User: The target is a DUF2591 domain-containing protein from Paraburkholderia: MNVVELTGADLDYWVARAEGYDAEVIAMHGWRYCRIDVPYHGYQVYEPTQNEMLAARIMQKHFYTVGPAPLEDQNEHGGALRVWMAEAQMNPGFHGLCKADSPWVAICRLRVAEAFWGR
The starting binder is a nanobody, numbered sequentially along its chain: QVQLVESGGGLVQPGGSLRLSCAASGFTFSKYAMNWYRQVPGQGLEWVTSIFSEDLLLYADSVKGRFTVSRDNPKSTVSLQMNSLKPEDTGVYYCMAINFDNRDDYHWGQGTQVTVSS

The two are predicted to dock like this:
């Protein structure tokens, strides 16, 4: 899995795996989505890349910070802020950062990298 | 034949800077996460930083804010800018490549010496 190229339902799936859910990607009528099987509650749609509340829960649970990337990282110009950065200090003592055009995607990719890298 | 060749090491005074480079060949560079490790005298092998893309980076706490990793996929290179160097940064720095899809597919460079001393 190349985490930096994950988007949409595929990224949602790997976030669900990182969070310990039993997850699958469903294809329906030309579109794809991730769902999780929650014991005693059935299937639920899982879209942290598009659902700010789910992304915020991940950020809070794992102590991420999220904000605009520094001006030198705003690719087209310092006056057009469109790049977001998620950061975390992680146990046992390393620091991760991820930039994306969406704060939810930045959070999600950082979470997947944290969960599966080095393990 | 896969090769990773580090360069840019040397002797520098405390507070100084060095830029390490690692040139890669023999594999599809964009499919690999690139890493820097260091062998510090008396402390064994220590992970320093990983770069998955220009937008996804990990740093050891001991170097965060002082070191900046970057990669140039068209040139198949990864670089490590080391600022505010301290004597405890002394060691042999190794470049390491690991396949995103197969963690058993990894390659080590031969290392470059960094010495931070008055």
């Amino acid at each position: 899995m190349n985490v930096v190229e994950l988007t949409g339902a595929d990224l949602d799936y790997w976030v669900a795996r990182a969070e310990g859910y039993d997850a699958e990607v469903i294809a329906m009528h030309g579109w794809r989505y991730c769902r999780i099987d929650v014991p005693y509650h059935g299937y639920q749609v899982y879209e942290p890349t598009q659902n700010e509340m789910l992304a915020a829960r991940i950020m809070q649970k794992h102590f991420y910070t999220v904000g605009p990337a520094p001006l030198e990282d705003q690719n087209e110009h310092g006056g057009a802020l469109r790049v977001w950065m998620a950061e975390a200090q992680m146990n046992p003592g390393f620091h991760g950062l991820c930039k994306a055009d969406s704060p939810w995607v930045a959070i999600c990719r950082l979470r997947v990298a944290e969960a599966f890298w080095g393990r | 034949q896969v090769q990773l060749v580090e360069s840019g090491g040397g002797l520098v005074q405390p507070g100084g800077s060095l830029r390490l480079s690692c040139a890669a060949s023999g594999f599809t560079f964009s499919k690999y996460a690139m890493n820097w490790y260091r062998q510090v005298p008396g402390q064994g092998l220590e992970w320093v930083t990983s770069i998955f893309s220009e937008d996804l980076l990990l740093y050891a706490d001991s170097v965060k804010g002082r070191f900046t990793v970057s990669r140039d996929n068209p040139k198949s290179t990864v670089s490590l800018q080391m600022n505010s160097l301290k004597p405890e940064d002394t060691g042999v720095y190794y470049c390491m490549a690991i396949n995103f899809d197969n963690r058993d597919d990894y390659h080590w460079g031969q290392g470059t010496q960094v010495t931070v001393s008055s």
Where do they meet?

Reply: The binder's CDR2 runs alongside the target's H95–K99 strand, pairing backbone to backbone. CDR2 and CDR3 also surround target W117 and reach the target's N-terminal residues. Every structure and binding effect here is computed, with nothing measured. Each mutant is compared with the baseline, the best design so far.

User: In CDR2, binder S53 rests on target V4, while Y59 pairs with target H95 and lies against L97. True or false: S53P with Y59R would cost predicted binding.

Reply: True, much is lost, and no reliable pose emerges. Proline may distort the loop, or arginine may replace a useful ring poorly; the pair doesn't separate these possibilities.

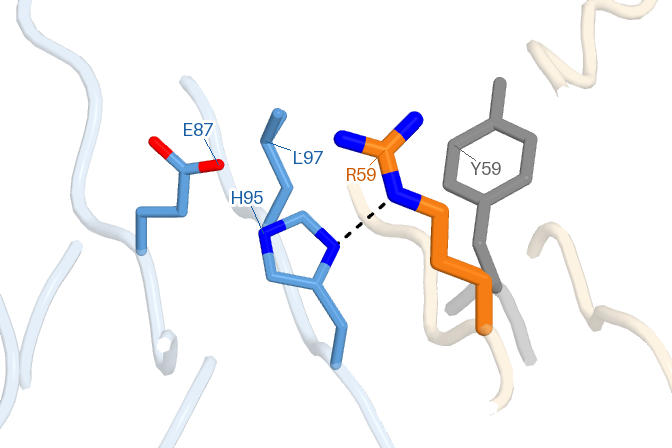
Y59R near target E87, H95 and L97, with the old side chain gray, the new one orange and the target blue. Throughout, dashed lines are the polar contacts of just the one model drawn; the description keeps to bonds found in a majority of the models.

User: Binder F100, in CDR3, contacts target N2. Would F100G strengthen the modelled grip?

Reply: No, it weakens it greatly, leaving the pose uncertain. Glycine removes the side chain and probably loosens the loop.

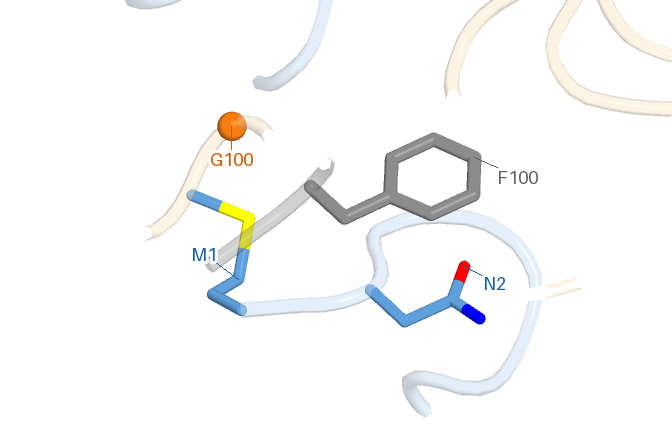
F100G laid onto the baseline's pose, near target M1 and N2.

User: Binder D55 pairs with target K99 through the backbone, and I98 touches target W117. Would the D55Q, I98M mutant be a stronger or weaker candidate?

Reply: Weaker, by prediction, with no dependable pose. Losing a negative charge beside lysine could matter, though methionine may contribute.

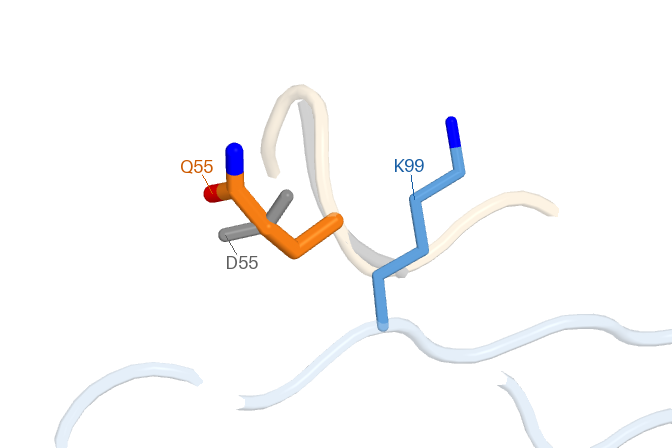
D55Q beside target K99.

User: Binder R103 hydrogen-bonds to target F116's backbone and leans on W117. Should R103A be avoided when combined with D55Y, again beside target K99?

Reply: Yes, predicted binding drops sharply, and the binder has no clear placement. Alanine cannot make arginine's hydrogen bond and tyrosine lacks aspartate's charge, so either could be responsible.

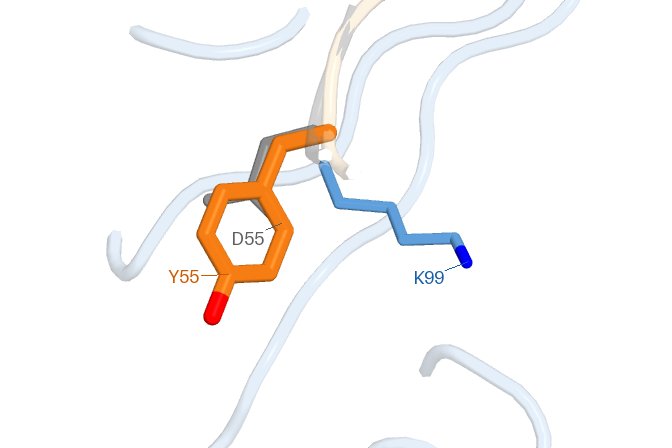
D55Y beside target K99.

User: True or false: Y59W alone, at the binder position touching target H95 and L97, would cost predicted binding.

Reply: False; it gains binding and becomes the baseline. W59 keeps the backbone bond and covers target H95, G96 and L97, so the broader ring probably fits the strand better. Binder D55 also gains a salt bridge to K99, and D61 a hydrogen bond to H95.

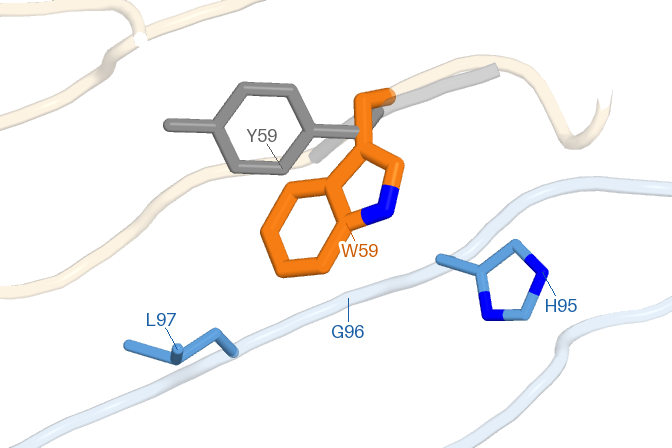
Y59W against target H95, G96 and L97.

User: Binder S50 now only grazes target W117. Would S50Y tighten the predicted grip?

Reply: No, it is much weaker, without a trustworthy pose. There may be no room for a ring so close to W117.

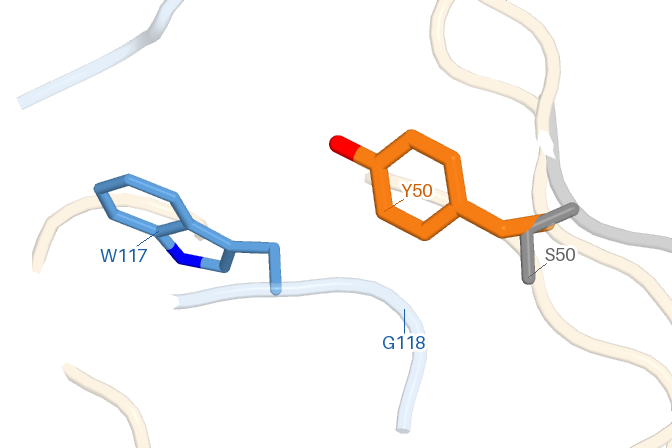
S50Y near target W117 and G118.

User: Binder I98 sits against that same tryptophan. Would I98A make a stronger or weaker candidate?

Reply: Neither; it is predicted to be about equivalent, and the baseline stays. Alanine still reaches target W117, suggesting that isoleucine's extra bulk adds little.

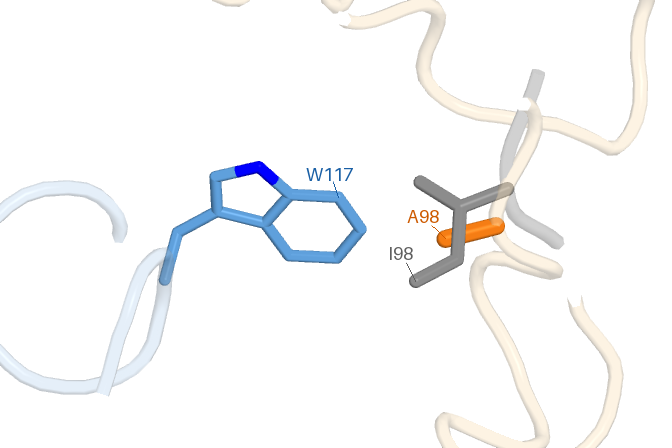
I98A beside target W117.

User: Should F100V be avoided, given the binder ring's contact with target N2?

Reply: Yes, computed binding drops. Valine touches target N2 and W117 and forms a backbone bond with M1, but binder F52 loses target V4. A short, branched side chain may fill this space less well, despite the added contacts.

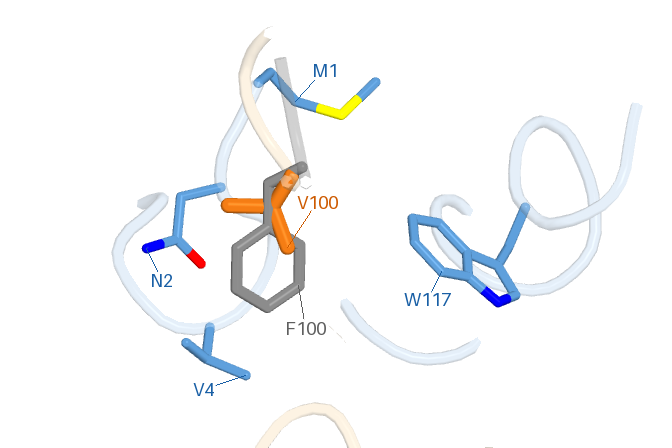
F100V among target M1, N2, V4 and W117.

User: Binder D101 just brushes target M1 and N2. True or false: D101H would cost predicted binding.

Reply: True, binding is lost. Histidine only skims target N2 and E5, while binder framework residue W47 loses target F94. These contacts offer no clear explanation.

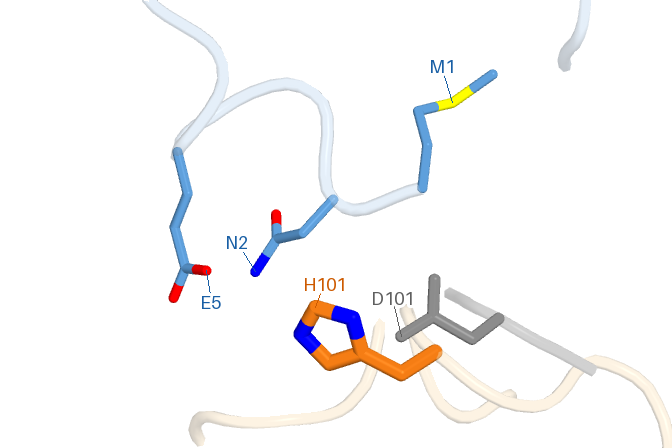
D101H near target M1, N2 and E5.

User: Binder L56 nestles among target V3, V4, C98 and A113, and W59 covers H95 through L97. Would L56I with the reversion W59Y strengthen the modelled grip?

Reply: No, it weakens it. Isoleucine keeps only V3 and V4, and tyrosine only the backbone bond to H95. Undoing the helpful tryptophan probably costs something, so isoleucine's share is unclear.

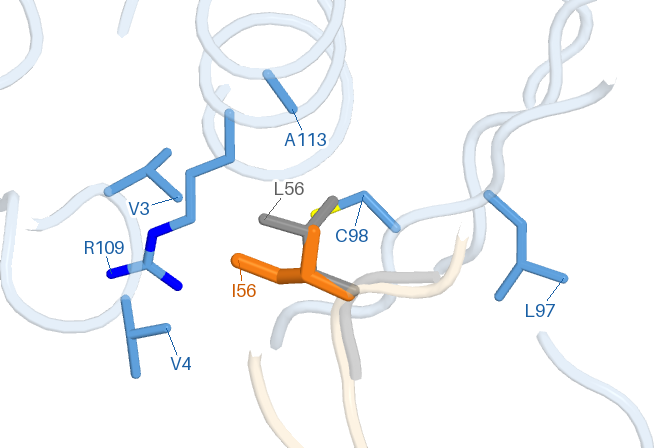
L56I near target V3, V4, C98 and A113.

User: Binder L58, in CDR2, lies against target W117. Would L58R be a stronger or weaker candidate?

Reply: Far weaker, the prediction says, with no settled pose. It likely forces a charge into the hydrophobic patch around target F94 and W117.

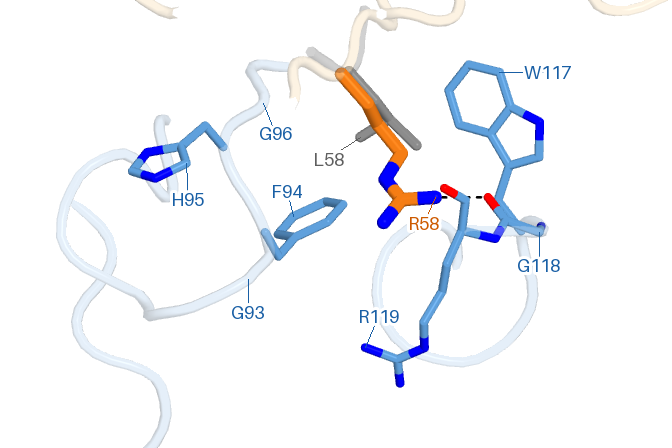
L58R near target F94, G96 and W117.

User: Should L58F with F100L be avoided? The old binder residues touch target W117 and N2, respectively.

Reply: No, the pair greatly boosts predicted binding and becomes the baseline. F58 reaches target F94, G96, L110 and A113, while L100 touches N2 and W117. Binder K31 also gains a salt bridge with target E5. The ring plausibly fills a hydrophobic hollow, and leucine may preserve enough bulk at 100, but neither edit is tested alone.

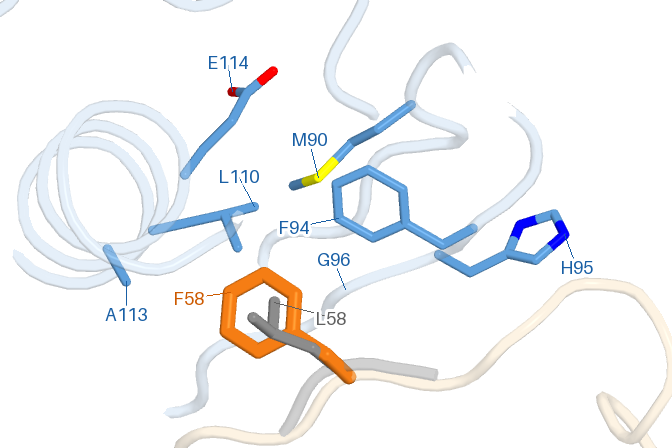
L58F among target F94, G96, L110 and A113.

User: Binder N99, in CDR3, hardly touches target W117. True or false: N99P would cost predicted binding.

Reply: True, a great deal. Proline makes no lasting target contact, and neighbouring L100 loses W117, suggesting that the constrained backbone reshapes the loop.

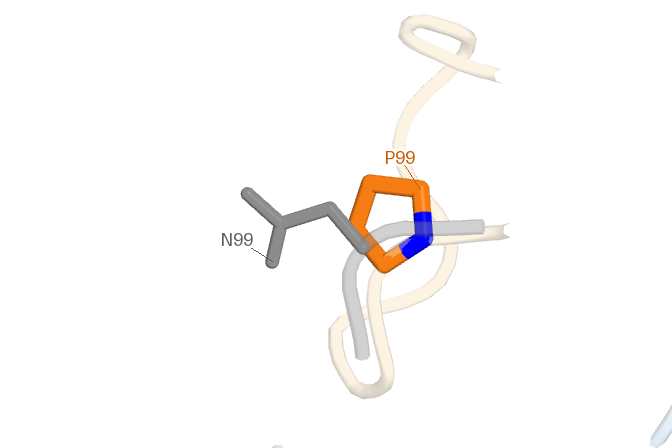
N99P, with no target residue close enough to draw.

User: Binder D105, further along CDR3, has no persistent target contact. Would D105P strengthen the modelled grip?

Reply: No, it weakens it severely. Proline also stays clear of the target, and binder L56 loses target R109. That hardly explains so large a drop; altered loop shape is one possibility.

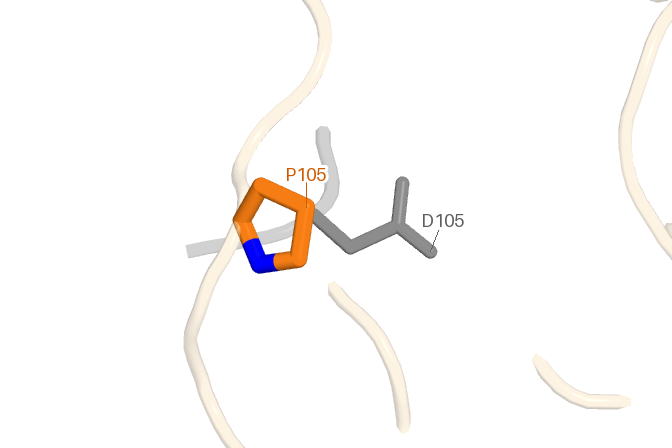
D105P, with no target residue within drawing range.

User: Binder D55 and L57 pair with and rest against target K99 and L97, respectively. Would D55G with L57R be a stronger or weaker candidate?

Reply: Much weaker in the prediction, and no convincing pose remains. Losing both the salt bridge and the leucine-to-leucine contact may destabilize the strand pairing.

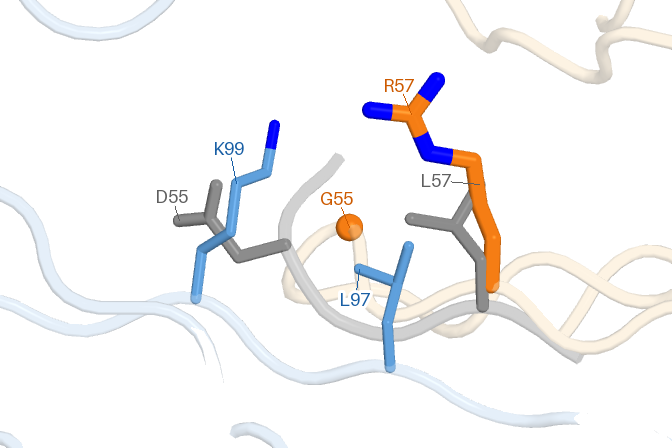
D55G and L57R laid onto the baseline's pose, beside target L97 and K99.

User: Binder D55 holds its salt bridge to target K99, and L100 touches target N2 and W117. Should D55Q with L100V be avoided?

Reply: Yes, computed binding falls steeply. Glutamine keeps the backbone bond but loses the salt bridge, and valine loses W117. Both losses fit earlier mutants at these positions, and either may matter.

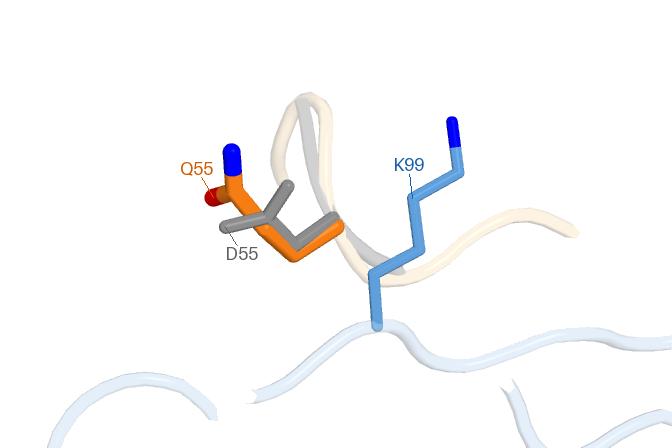
D55Q next to target K99.

User: Binder F52, in CDR2, contacts target V3 and W117, while Y106, in CDR3, makes no steady contact. True or false: F52L with Y106Q would cost predicted binding.

Reply: False; it gains binding and becomes the baseline. Leucine touches target V4 and W117, while glutamine stays off the target. Binder A33 gains contact with W117, and D61 and D101 form hydrogen bonds to Q89 and N2, respectively. The smaller leucine may let the surfaces settle together, though Y106Q could act indirectly.

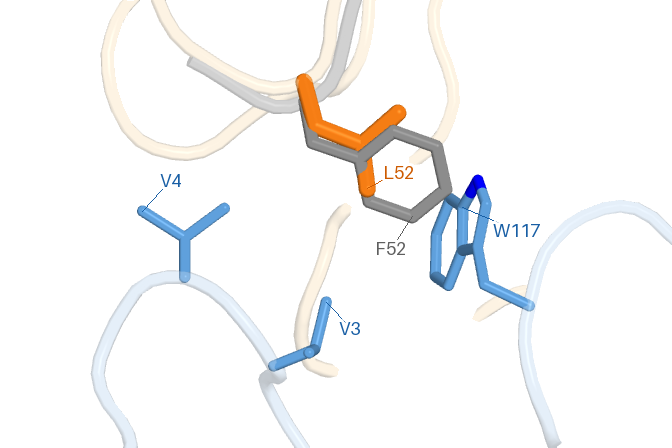
F52L near target V3, V4 and W117.

User: Which design comes out best overall?

Reply: The one carrying F52L, L58F, Y59W, F100L and Y106Q: QVQLVESGGGLVQPGGSLRLSCAASGFTFSKYAMNWYRQVPGQGLEWVTSILSEDLLFWADSVKGRFTVSRDNPKSTVSLQMNSLKPEDTGVYYCMAINLDNRDDQHWGQGTQVTVSS
Its modelled interface is confident, and it is predicted to bind far better than the starting design.

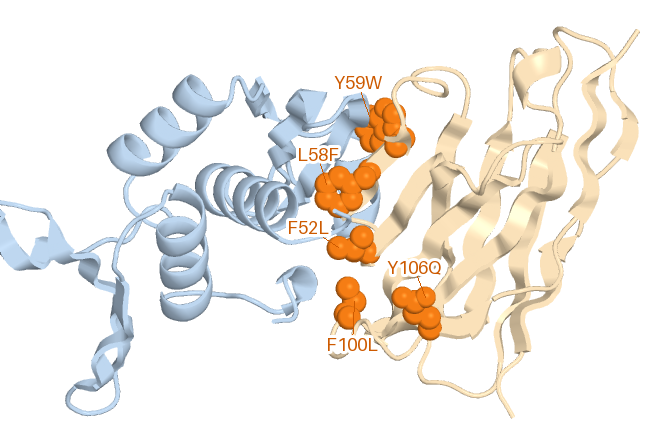
The final complex, with the target pale blue, the binder pale orange and side chains that differ from the start as orange spheres.

User: What does this target want from a binder?

Reply: The predictions favor a CDR2 that pairs with the target's strand through binder positions 55, 57 and 59. They favor aspartate at 55 facing target K99, leucines at 56 and 57, and tryptophan at 59 across H95 through L97. Only the tryptophan's benefit is shown by a single edit.

Around target W117, they favor hydrophobic side chains that fit: phenylalanine at 58, also reaching F94 and A113, and leucines at 52 and 100, though all three arrive in paired edits. Binder D61, D101 and R103 supply the surrounding hydrogen bonds, and position 98 tolerates alanine.

They disfavor a bulky ring at 50, arginine at 58, glycine or valine at 100, histidine at 101, and proline at 99 or 105, even though those last two positions make little or no contact with the target.